A nanobody on the helical face of a TrpR-like protein

The surface covered by this binder is mostly helical and unusually mixed in texture. Small alanines form a shallow, greasy floor, aromatic rings stand at its edges, an acidic side chain offers a charge, and a short loop rich in glycine closes one end. The target is the TrpR-like protein YerC/YecD from the Parcubacteria group, a relative of the tryptophan repressor, which is a DNA-binding protein. The binder is a nanobody, a single antibody domain that recognizes its partner mainly through three loops, CDR1, CDR2 and CDR3. Structures and outcomes alike were computed; none was measured.

Target sequence: MPRSKPQHMSLQERNKLLEEFWITLALLKNKNSIRNFLKDLLSETEAVMLARRLKIAELIHAGWSYDKIERKMHTSPATIASVHAWLDGGFGGYLESIMKLKEWKRERDRRGGADTKN

Starting binder sequence: QVQLQESGGGLVQPGGSLRLSCAASGRIGKILLMSWFRQAPGKEREFVAVALSSGSRTFYADSVQGRFTVSRDDAKNTVYLQMNSLKPEDTAVYYCAIITKGSSWGRYSYWGQGTQVTVSA

Structure prediction before any mutation:
């Protein structure tokens, strides 16, 4: 490869890449397809980090104190504050996701068997 | 595109006080959070204090709780750190950082260059 400076991606190029990525996620219609794609894309460490942030947002929304979240999630106050800031003032993605997950849990429990309390 | 300018550092004796300031300028967008970190020689950068825009809420590292106070002036896009009862272990370079919902998104969007605080007997 020729020796050159790192490539700068234009705003238009970045937006096109991101748009196709958002579309790809939307086109994966089920849990198994999303899981397979994300396992190909992310390391286990990266995936756990993303899942932890979603759980932190859920706990903040449920009214947990930072101290309680720190102990439960083994995470720093800096991380909790960052998630809190995006939950409250971001793009609404955390809140929408939390509410959809709450509805899924409610539907799961309605169909439930003997161990629905776990 | 966004610049953070820290000030107020210096040399102080144990038990003394300092007030740090960090002003954000440029095309800032909406600031969601303003925070202070510090890094002592040979150590990892550590969290000190944070002021969230929502609810005017603040949080502190255990090591500074009760001695340091973070506050914001949103009209000036400025965060302050009042440091009282300073100890030699508070000696570090202090950095401010912000999260902004502007031209980019993510965790901490911008960091200052730091201001030295030295507490020596």
């Amino acid at each position: 490869m020729p020796r050159s400076k790192p490539q700068h991606m234009s705003l238009q190029e970045r937006n096109k890449l991101l748009e196709e990525f958002w579309i790809t996620l939307a086109l994966l219609k089920n849990k198994n397809s999303i899981r397979n794609f994300l396992k190909d894309l992310l390391s286990e460490t990266e995936a756990v980090m993303l899942a932890r942030r979603l759980k932190i947002a859920e706990l903040i929304h449920a009214g947990w104190s930072y101290d309680k979240i720190e102990r439960k999630m083994h995470t720093s106050p800096a991380t909790i504050a960052s998630v809190h800031a995006w939950l409250d003032g971001g793009f609404g993605g955390y809140l929408e996701s939390i509410m959809k997950l709450k509805e899924w849990k409610r539907e799961r429990d309605r169909r439930g068997g003997a161990d629905t309390k776990n | 595109q966004v610049q953070l300018q820290e000030s107020g550092g210096g040399l102080v004796q144990p038990g003394g006080s300092l007030r740090l300031s960090c002003a954000a300028s440029g095309r800032i967008g909406k600031i969601l959070l303003m925070s202070w970190f510090r890094q002592a020689p040979g150590k990892e950068r550590e969290f000190v204090a944070v002021a969230l825009s929502s609810g005017s809420r603040t949080f502190y590292a255990d090591s500074v709780q009760g001695r340091f106070t973070v506050s914001r002036d949103d009209a000036k896009n400025t965060v302050y750190l009042q440091m009282n009862s300073l100890k030699p272990e508070d000696t570090a370079v202090y950095y401010c950082a912000i999260i902004t919902k502007g031209s980019s998104w993510g965790r901490y969007s911008y960091w200052g260059q730091g201001t030295q605080v030295t507490v020596s007997a």

Residues are numbered sequentially along each chain as shown, not by an antibody numbering scheme.

In the starting complex, the binder's CDR1 placed L32 against the target's A85, W86 and G89, and L33 against A81 and A85. From CDR2, the binder's V50 and L52 covered the same alanines, with L52 also reaching H84, while S54 lay against D88, R57 formed a salt bridge with D88, and F59 sat on Y66. Two framework residues of the binder, F37 and F47, rested on A78, and F47 on P77 as well. CDR3 covered the other end of the site. Its I99 met S82 and W86, its K101 lay along W86, G90 and F91 with a hydrogen bond to the backbone of G90, and its W105 reached L18, W22 and W86. The backbone of the binder's G106 made a hydrogen bond to W86, and the binder's R107 lay against the target's R53, a neighbor of like charge. Each candidate below changed the running best, which at first was this starting design.

The L52V form of the binder was predicted to grip the target less tightly. In the running best, L52 in CDR2 lay over the target's A81, H84 and A85. The valine kept H84 and met D88, but lost both alanines. Valine is shorter than leucine, which probably left the alanine floor less well covered. The starting design remained the running best.

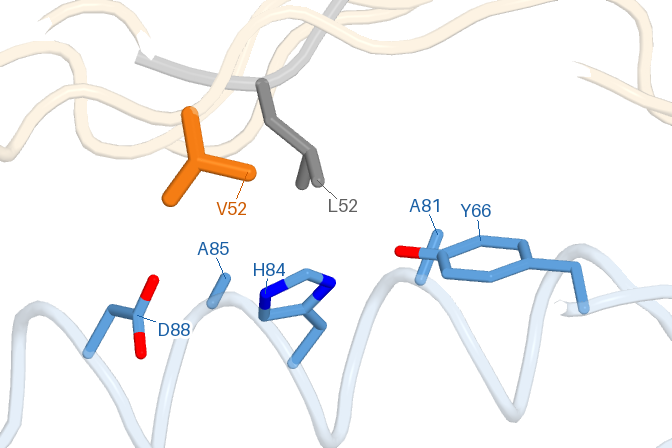
L52V in close-up, with the old side chain in gray, the new one in orange, and the target's Y66, A81, H84, A85 and D88 in blue. Dashes in these pictures mark polar contacts in a single prediction; the text goes by what most predictions agree on, which may be fewer bonds.

For the K101I + S104Y variant, the predicted strength of binding shrank. Both positions are in CDR3. The lysine at 101 had combined contact with W86, G90 and F91 with a hydrogen bond to the backbone of G90; the isoleucine kept only W86 and F91. Y104, where the serine had made no steady contact, just brushed F91. Elsewhere the binder's K30 gained a hydrogen bond to the backbone of G89, while its W105 lost W86. Isoleucine cannot make the side-chain hydrogen bond that lysine made, a likely part of the cost, though the two mutations were not separated here. The running best was unchanged.

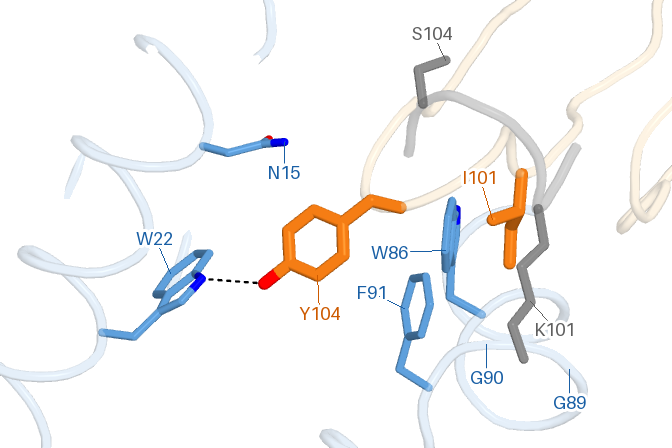
K101I and S104Y near the target's N15, W22, W86, G89, G90 and F91.

Relative to the running best, T100V + K101I seemed, in the predictions, to disfavor complex formation with the target strongly. T100, also in CDR3, had made only slight contact with the target's W86, while its neighbor K101 held W86, G90 and F91. With both changed, the model no longer settled on a trustworthy placement of the binder, so no new contacts can be read. Losing the polar end of K101 may have contributed, but the pair does not show how the loss was shared. The starting design was kept.

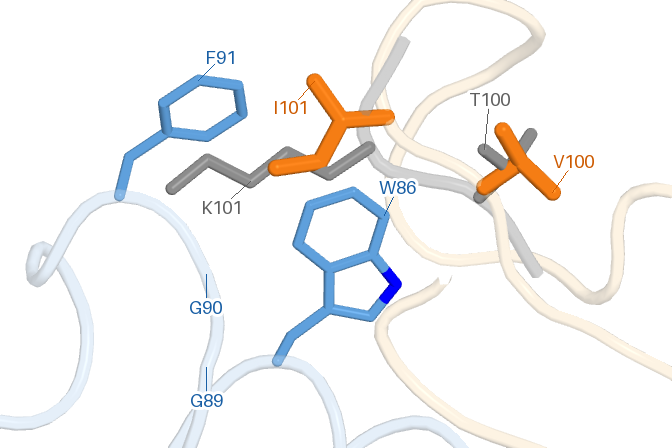
K101I and T100V near the target's W86, G89, G90 and F91.

Predicted binding with I99L + G102D + W105F worsened. All three mutations fell in CDR3. L99 kept W86 but lost S82, and F105 kept L18 and W22 but lost W86. D102 made only light contact with F91, where the glycine had made no steady contact. At a distance, the binder's L52 also let go of A85. Phenylalanine is smaller than tryptophan, which fits the narrower reach at 105, but the decline belongs to the three changes together. The running best stayed as it was.

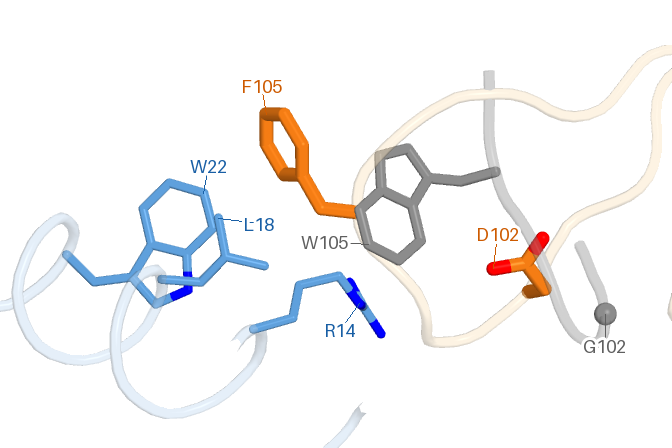
W105F and G102D near the target's R14, L18 and W22, with the old binder laid onto the new pose.

Modeling suggested that, upon L32A + F59Y + Y108Q, the binder lost a great deal of its affinity for the target. L32 in CDR1 had covered A85, W86 and G89; F59 in CDR2 had rested on Y66; Y108 in CDR3 had only grazed A78. No reliable placement of the changed binder emerged. Alanine offers far less greasy surface than leucine, so the change at 32 is a plausible contributor, but this candidate cannot separate it from the other two. The starting design was carried forward.

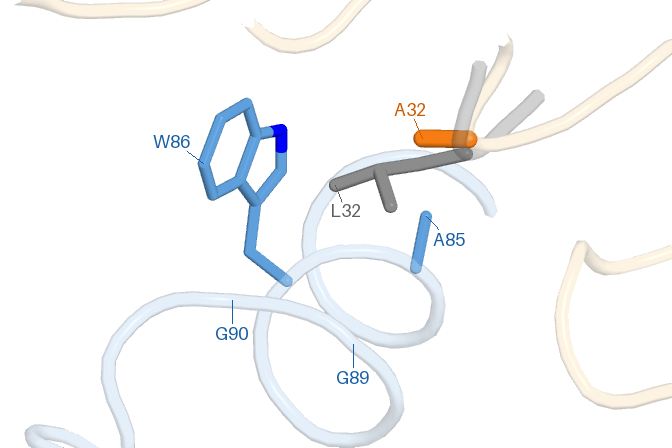
L32A near the target's A85, W86, G89 and G90.

The L32Y + F59V + G106V form of the binder was predicted to grip the target far less tightly. Here position 32 received a larger, aromatic side chain with a polar end, the ring at 59 that had faced Y66 gave way to a small aliphatic group, and G106, whose backbone had bonded to W86, acquired a side chain. Again the model reached no dependable arrangement. Tyrosine's greater bulk may suit the space filled by L32 poorly, but any of the three could have mattered. The running best did not change.

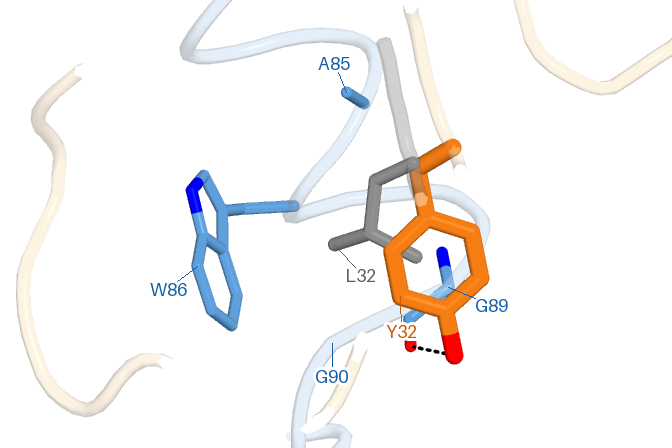
L32Y near the target's A85, W86, G89 and G90.

For the L33I + W105Y variant, the predicted strength of binding shrank sharply. L33 in CDR1 had sat on A81 and A85, near the middle of the alanine floor, and W105 in CDR3 had touched L18, W22 and W86 at the edge. The computed pose became uncertain, leaving no contacts from which to explain the drop. Isoleucine is about as greasy as leucine but differently shaped, and tyrosine is smaller and more polar than tryptophan; which difference counted is unknown. The starting design held its place.

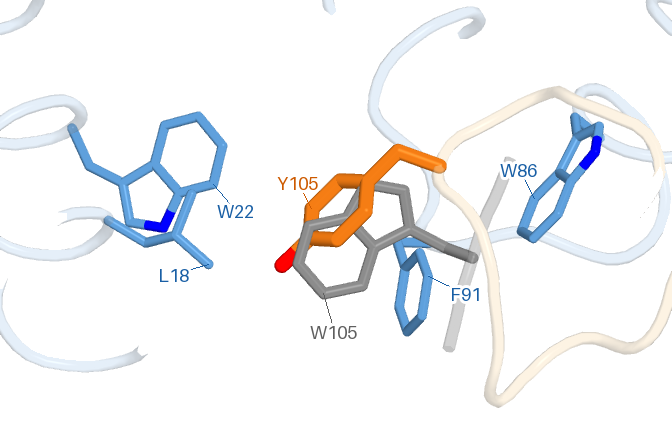
W105Y near the target's L18, W22, W86 and F91.

Relative to the running best, K101I seemed, in the predictions, to disfavor complex formation with the target strongly. This candidate tested the mutation alone. The lysine had touched W86, G90 and F91 and bonded to the backbone of G90; with isoleucine, the position of the binder on the target could no longer be trusted. The loss of lysine's hydrogen-bonding ability is a reasonable explanation in this sequence, where nothing else had changed to compensate. The lysine was retained.

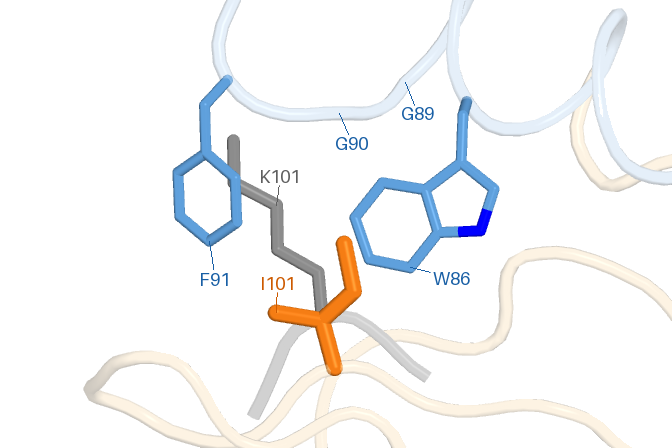
K101I near the target's W86, G89, G90 and F91.

Predicted binding with I99V + G106F worsened greatly. I99 had packed against S82 and W86, and the backbone of G106 had bonded to W86, so both mutations bore on the same part of the target. V99 was a modest trimming, whereas F106 placed a large ring where there had been no side chain. The model found no convincing pose. Crowding by the new ring is one possible cause, though the pair leaves its share unresolved. The starting design was still the running best.

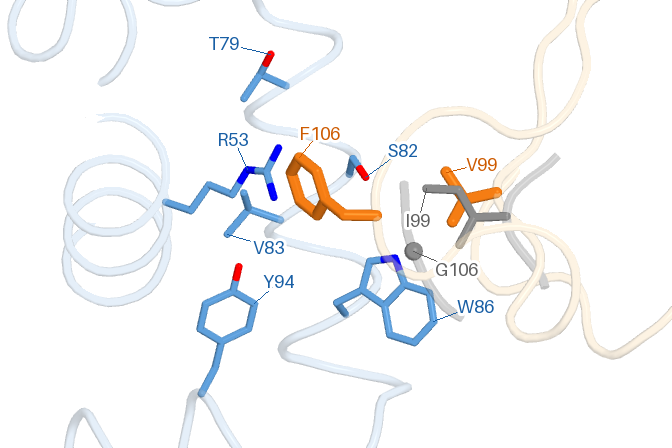
G106F and I99V near the target's R53, T79, S82, V83, W86 and Y94.

Modeling suggested that, upon R57N + I99E + K101I, the binder gained affinity for the target. The salt bridge from R57 to D88 disappeared, leaving N57 in only slight contact with H84 and D88. E99 exchanged the greasy contacts of I99 for hydrogen bonds to S82 and W86. I101 kept W86 and F91 but gave up G90. Around them, the binder's K30 gained a hydrogen bond to the backbone of G89, and its R107 gained a hydrogen bond to S82 and contact with W86; L33 lost A81 and W105 lost W86. Glutamate can bond to polar groups that isoleucine cannot, which may have helped offset the losses. The gain belongs to the combination, since K101I alone had been predicted to be harmful. This triple mutant became the running best.

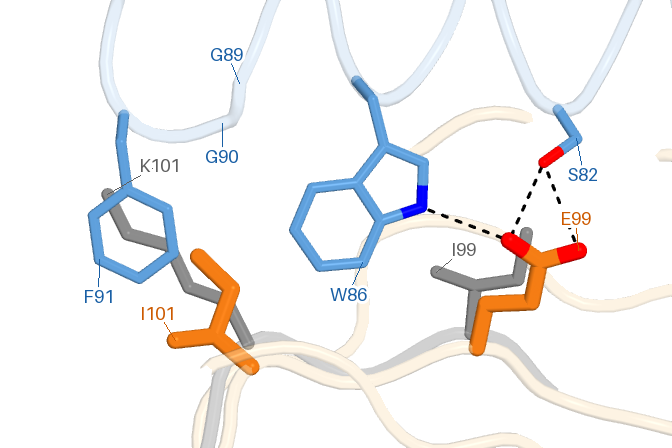
K101I and I99E near the target's S82, W86, G89, G90 and F91.

The G106Q + R107Y form of the binder was predicted to grip the target far less tightly. In the new running best, G106 lightly touched W86 and F91, while R107 bonded to S82 and lay against W86. With both replaced, no credible pose remained. Tyrosine lacks arginine's positive charge and length, so the contacts of R107 may have been hard to replace, but Q106 came with it and could share the blame. The triple mutant was kept.

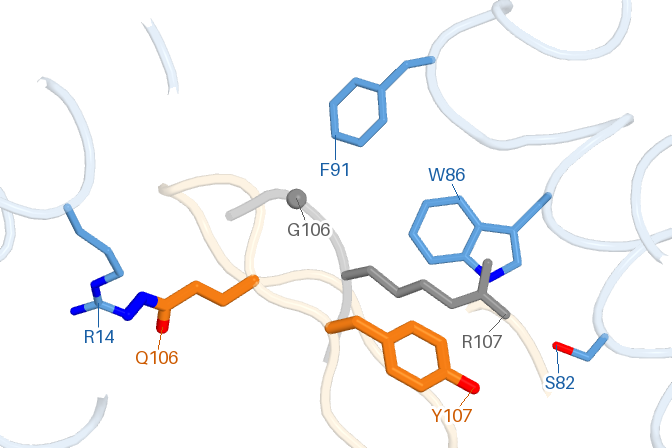
R107Y and G106Q near the target's R14, S82, W86 and F91.

For the T100V variant, the predicted strength of binding persisted. V100 touched W86 as lightly as T100 had. The one recorded loss was the hydrogen bond from the binder's K30 to the backbone of G89, and it brought no clear penalty. Threonine and valine are close in size, which fits so small an effect at a position with little contact. Without a clear gain, the mutation was not carried forward.

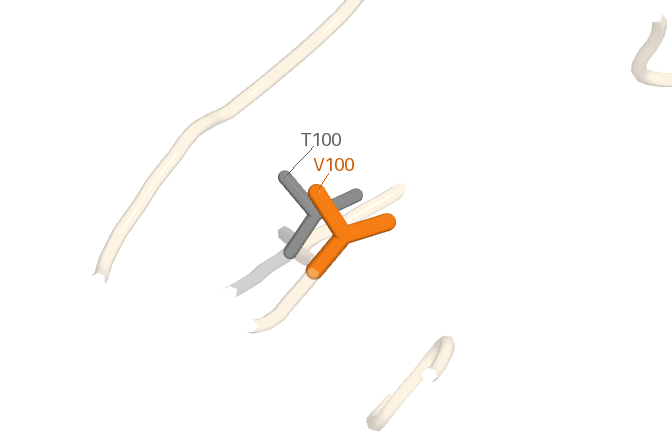
T100V, with no target residue close enough to be drawn.

Relative to the running best, L32A seemed, in the predictions, to disfavor complex formation with the target strongly. L32 was now lying on W86 and G89. With alanine there and nothing else altered, the placement of the binder became unreliable. The most likely reason is the loss of greasy surface beside the tryptophan. Because the mutation stood alone, the fall can be assigned to position 32, at least in this sequence. The leucine stayed.

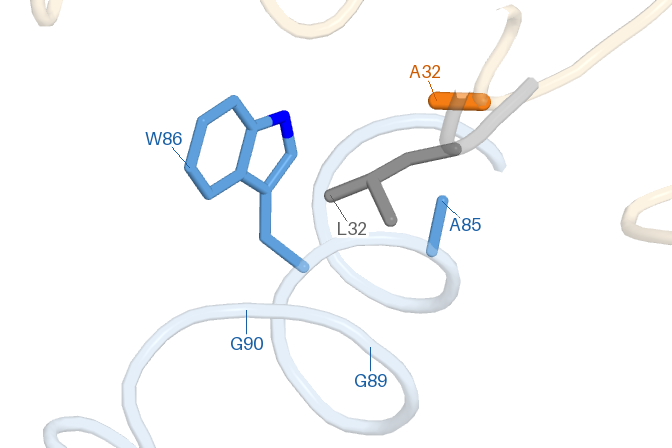
L32A near the target's A85, W86, G89 and G90.

Predicted binding with T100V + S109K improved. V100 still only brushed W86, and K109, near the end of CDR3, made no steady contact with the target, just like the serine before it. Elsewhere, the binder's L33 regained A81 and its I101 regained G90. T100V alone had made little difference, so the gain points to S109K or to the two acting together. The direct contacts do not explain how a residue away from the target would have this effect. Both mutations were carried forward in the new running best.

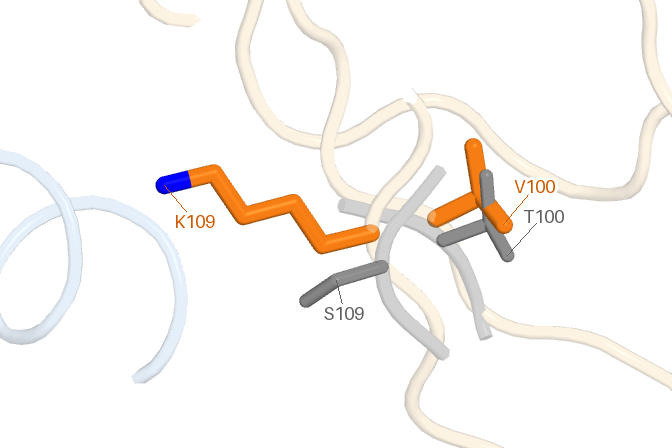
T100V and S109K, with no target residue close enough to be drawn.

Modeling suggested that, upon W105G, the binder gained affinity for the target. W105 had by then been resting on L18 and W22; G105 only skimmed F91. So a large aromatic side chain was removed, its contacts went with it, and the prediction still improved. The binder's D62 also ceased to lie near the target's D67, which may have eased a small repulsion between like charges, but the contacts do not fully account for the gain. The glycine was kept, giving another running best.

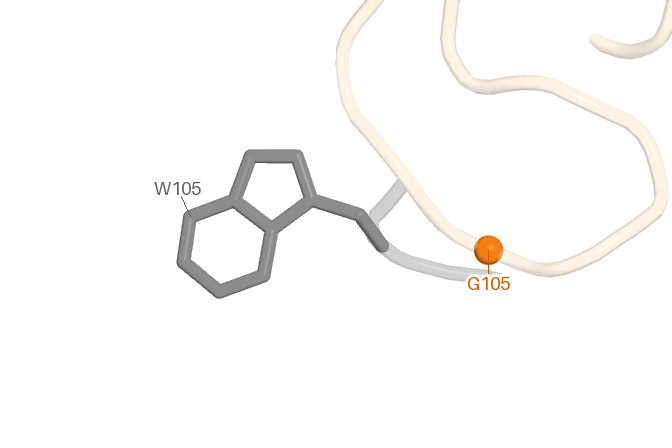
W105G, with the old binder laid onto the new pose and no target residue close enough to be drawn.

The E99I + I101K + R107E form of the binder was predicted to grip the target far less tightly. This candidate restored the original residues at 99 and 101 and reversed the charge at 107. I99 packed on S82 and W86 but lost the hydrogen bonds of E99. K101 bonded again to the backbone of G90 and touched G90 and F91, but not W86. E107 formed a salt bridge with the target's R53 in place of R107's contacts with S82 and W86, and the hydrogen bond from the binder's K30 to G89 was lost. The new salt bridge evidently did not make up for the other losses, whose separate weights are unknown. The running best was unchanged.

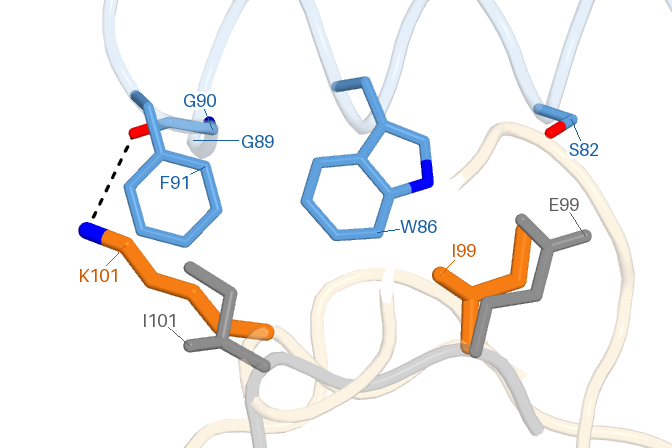
I101K and E99I near the target's S82, W86, G89, G90 and F91.

For the S104Y variant, the predicted strength of binding persisted. S104 had made no steady contact, whereas Y104 settled against the target's L11. The larger aromatic side chain added a contact at the margin of the site, but apparently one of little value. The serine was retained.

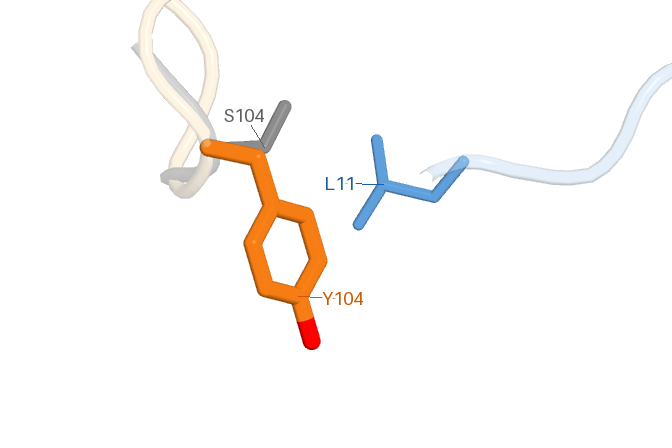
S104Y near the target's L11.

Relative to the running best, S53W + E99I seemed, in the predictions, to disfavor complex formation with the target strongly. S53 in CDR2 had made no steady contact, while E99 had bonded to S82 and W86 and lain against W86. With tryptophan at 53 and isoleucine at 99, the model gave no pose worth interpreting. Isoleucine could not replace the hydrogen bonds of glutamate, but the bulky W53 may have been equally disruptive. The running best was retained.

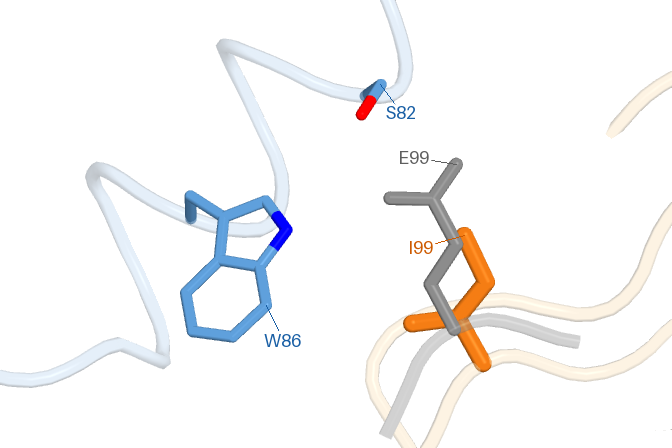
E99I near the target's S82 and W86.

The overall best was therefore the form reached with W105G. It differed from the starting design by R57N, I99E, T100V, K101I, W105G and S109K, and it was predicted to bind far better than that design.

Final binder sequence: QVQLQESGGGLVQPGGSLRLSCAASGRIGKILLMSWFRQAPGKEREFVAVALSSGSNTFYADSVQGRFTVSRDDAKNTVYLQMNSLKPEDTAVYYCAIEVIGSSGGRYKYWGQGTQVTVSA

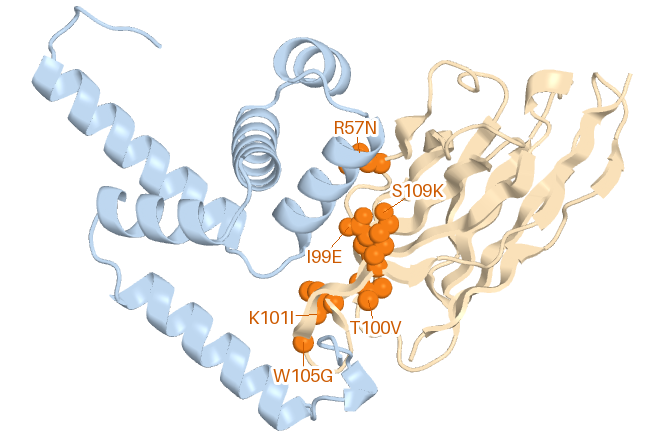
The whole final complex, with the target in pale blue, the binder in pale orange, and the side chains that differ from the start shown as orange spheres.

What this target wants from a binder, as far as the predictions show, is a greasy center with well-placed polar contacts around it. The binder's L32, L33 and L52 covered the target's A81, A85, W86 and G89, and the predictions favor leucine at all three. The evidence is firmest at 32, where alanine alone was strongly unfavorable, and at 52, where valine alone was plainly worse; at 33, isoleucine was tried only alongside another change. The binder's F37, F47 and V50 completed this floor over P77, A78 and A81 but were never varied. F59, on the target's Y66, was changed only in company, so its ring is a cautious choice.

Around the target's S82 and W86, the predictions favor glutamate at 99 and arginine at 107, both of which made hydrogen bonds to S82, though neither was tested alone. The binder's K30 and S54 added polar contacts with the backbone of G89 and with D88. Isoleucine at 101 was favored only in company: by itself in the starting design it was strongly unfavorable, so it should not be copied without its partners at 57 and 99. The salt bridge from R57 to D88 proved dispensable within that same combination.

Other positions asked for restraint. Glycine was favored at 105 once the other changes were in place, so a large aromatic side chain there was not needed. Positions 100 and 104 tolerated change with little effect, and 109 seemed to matter without touching the target. The things to avoid are trimming L32, shortening L52, and changing E99, I101 and R107 together; side chains added at G106 also fared badly, although always beside other mutations.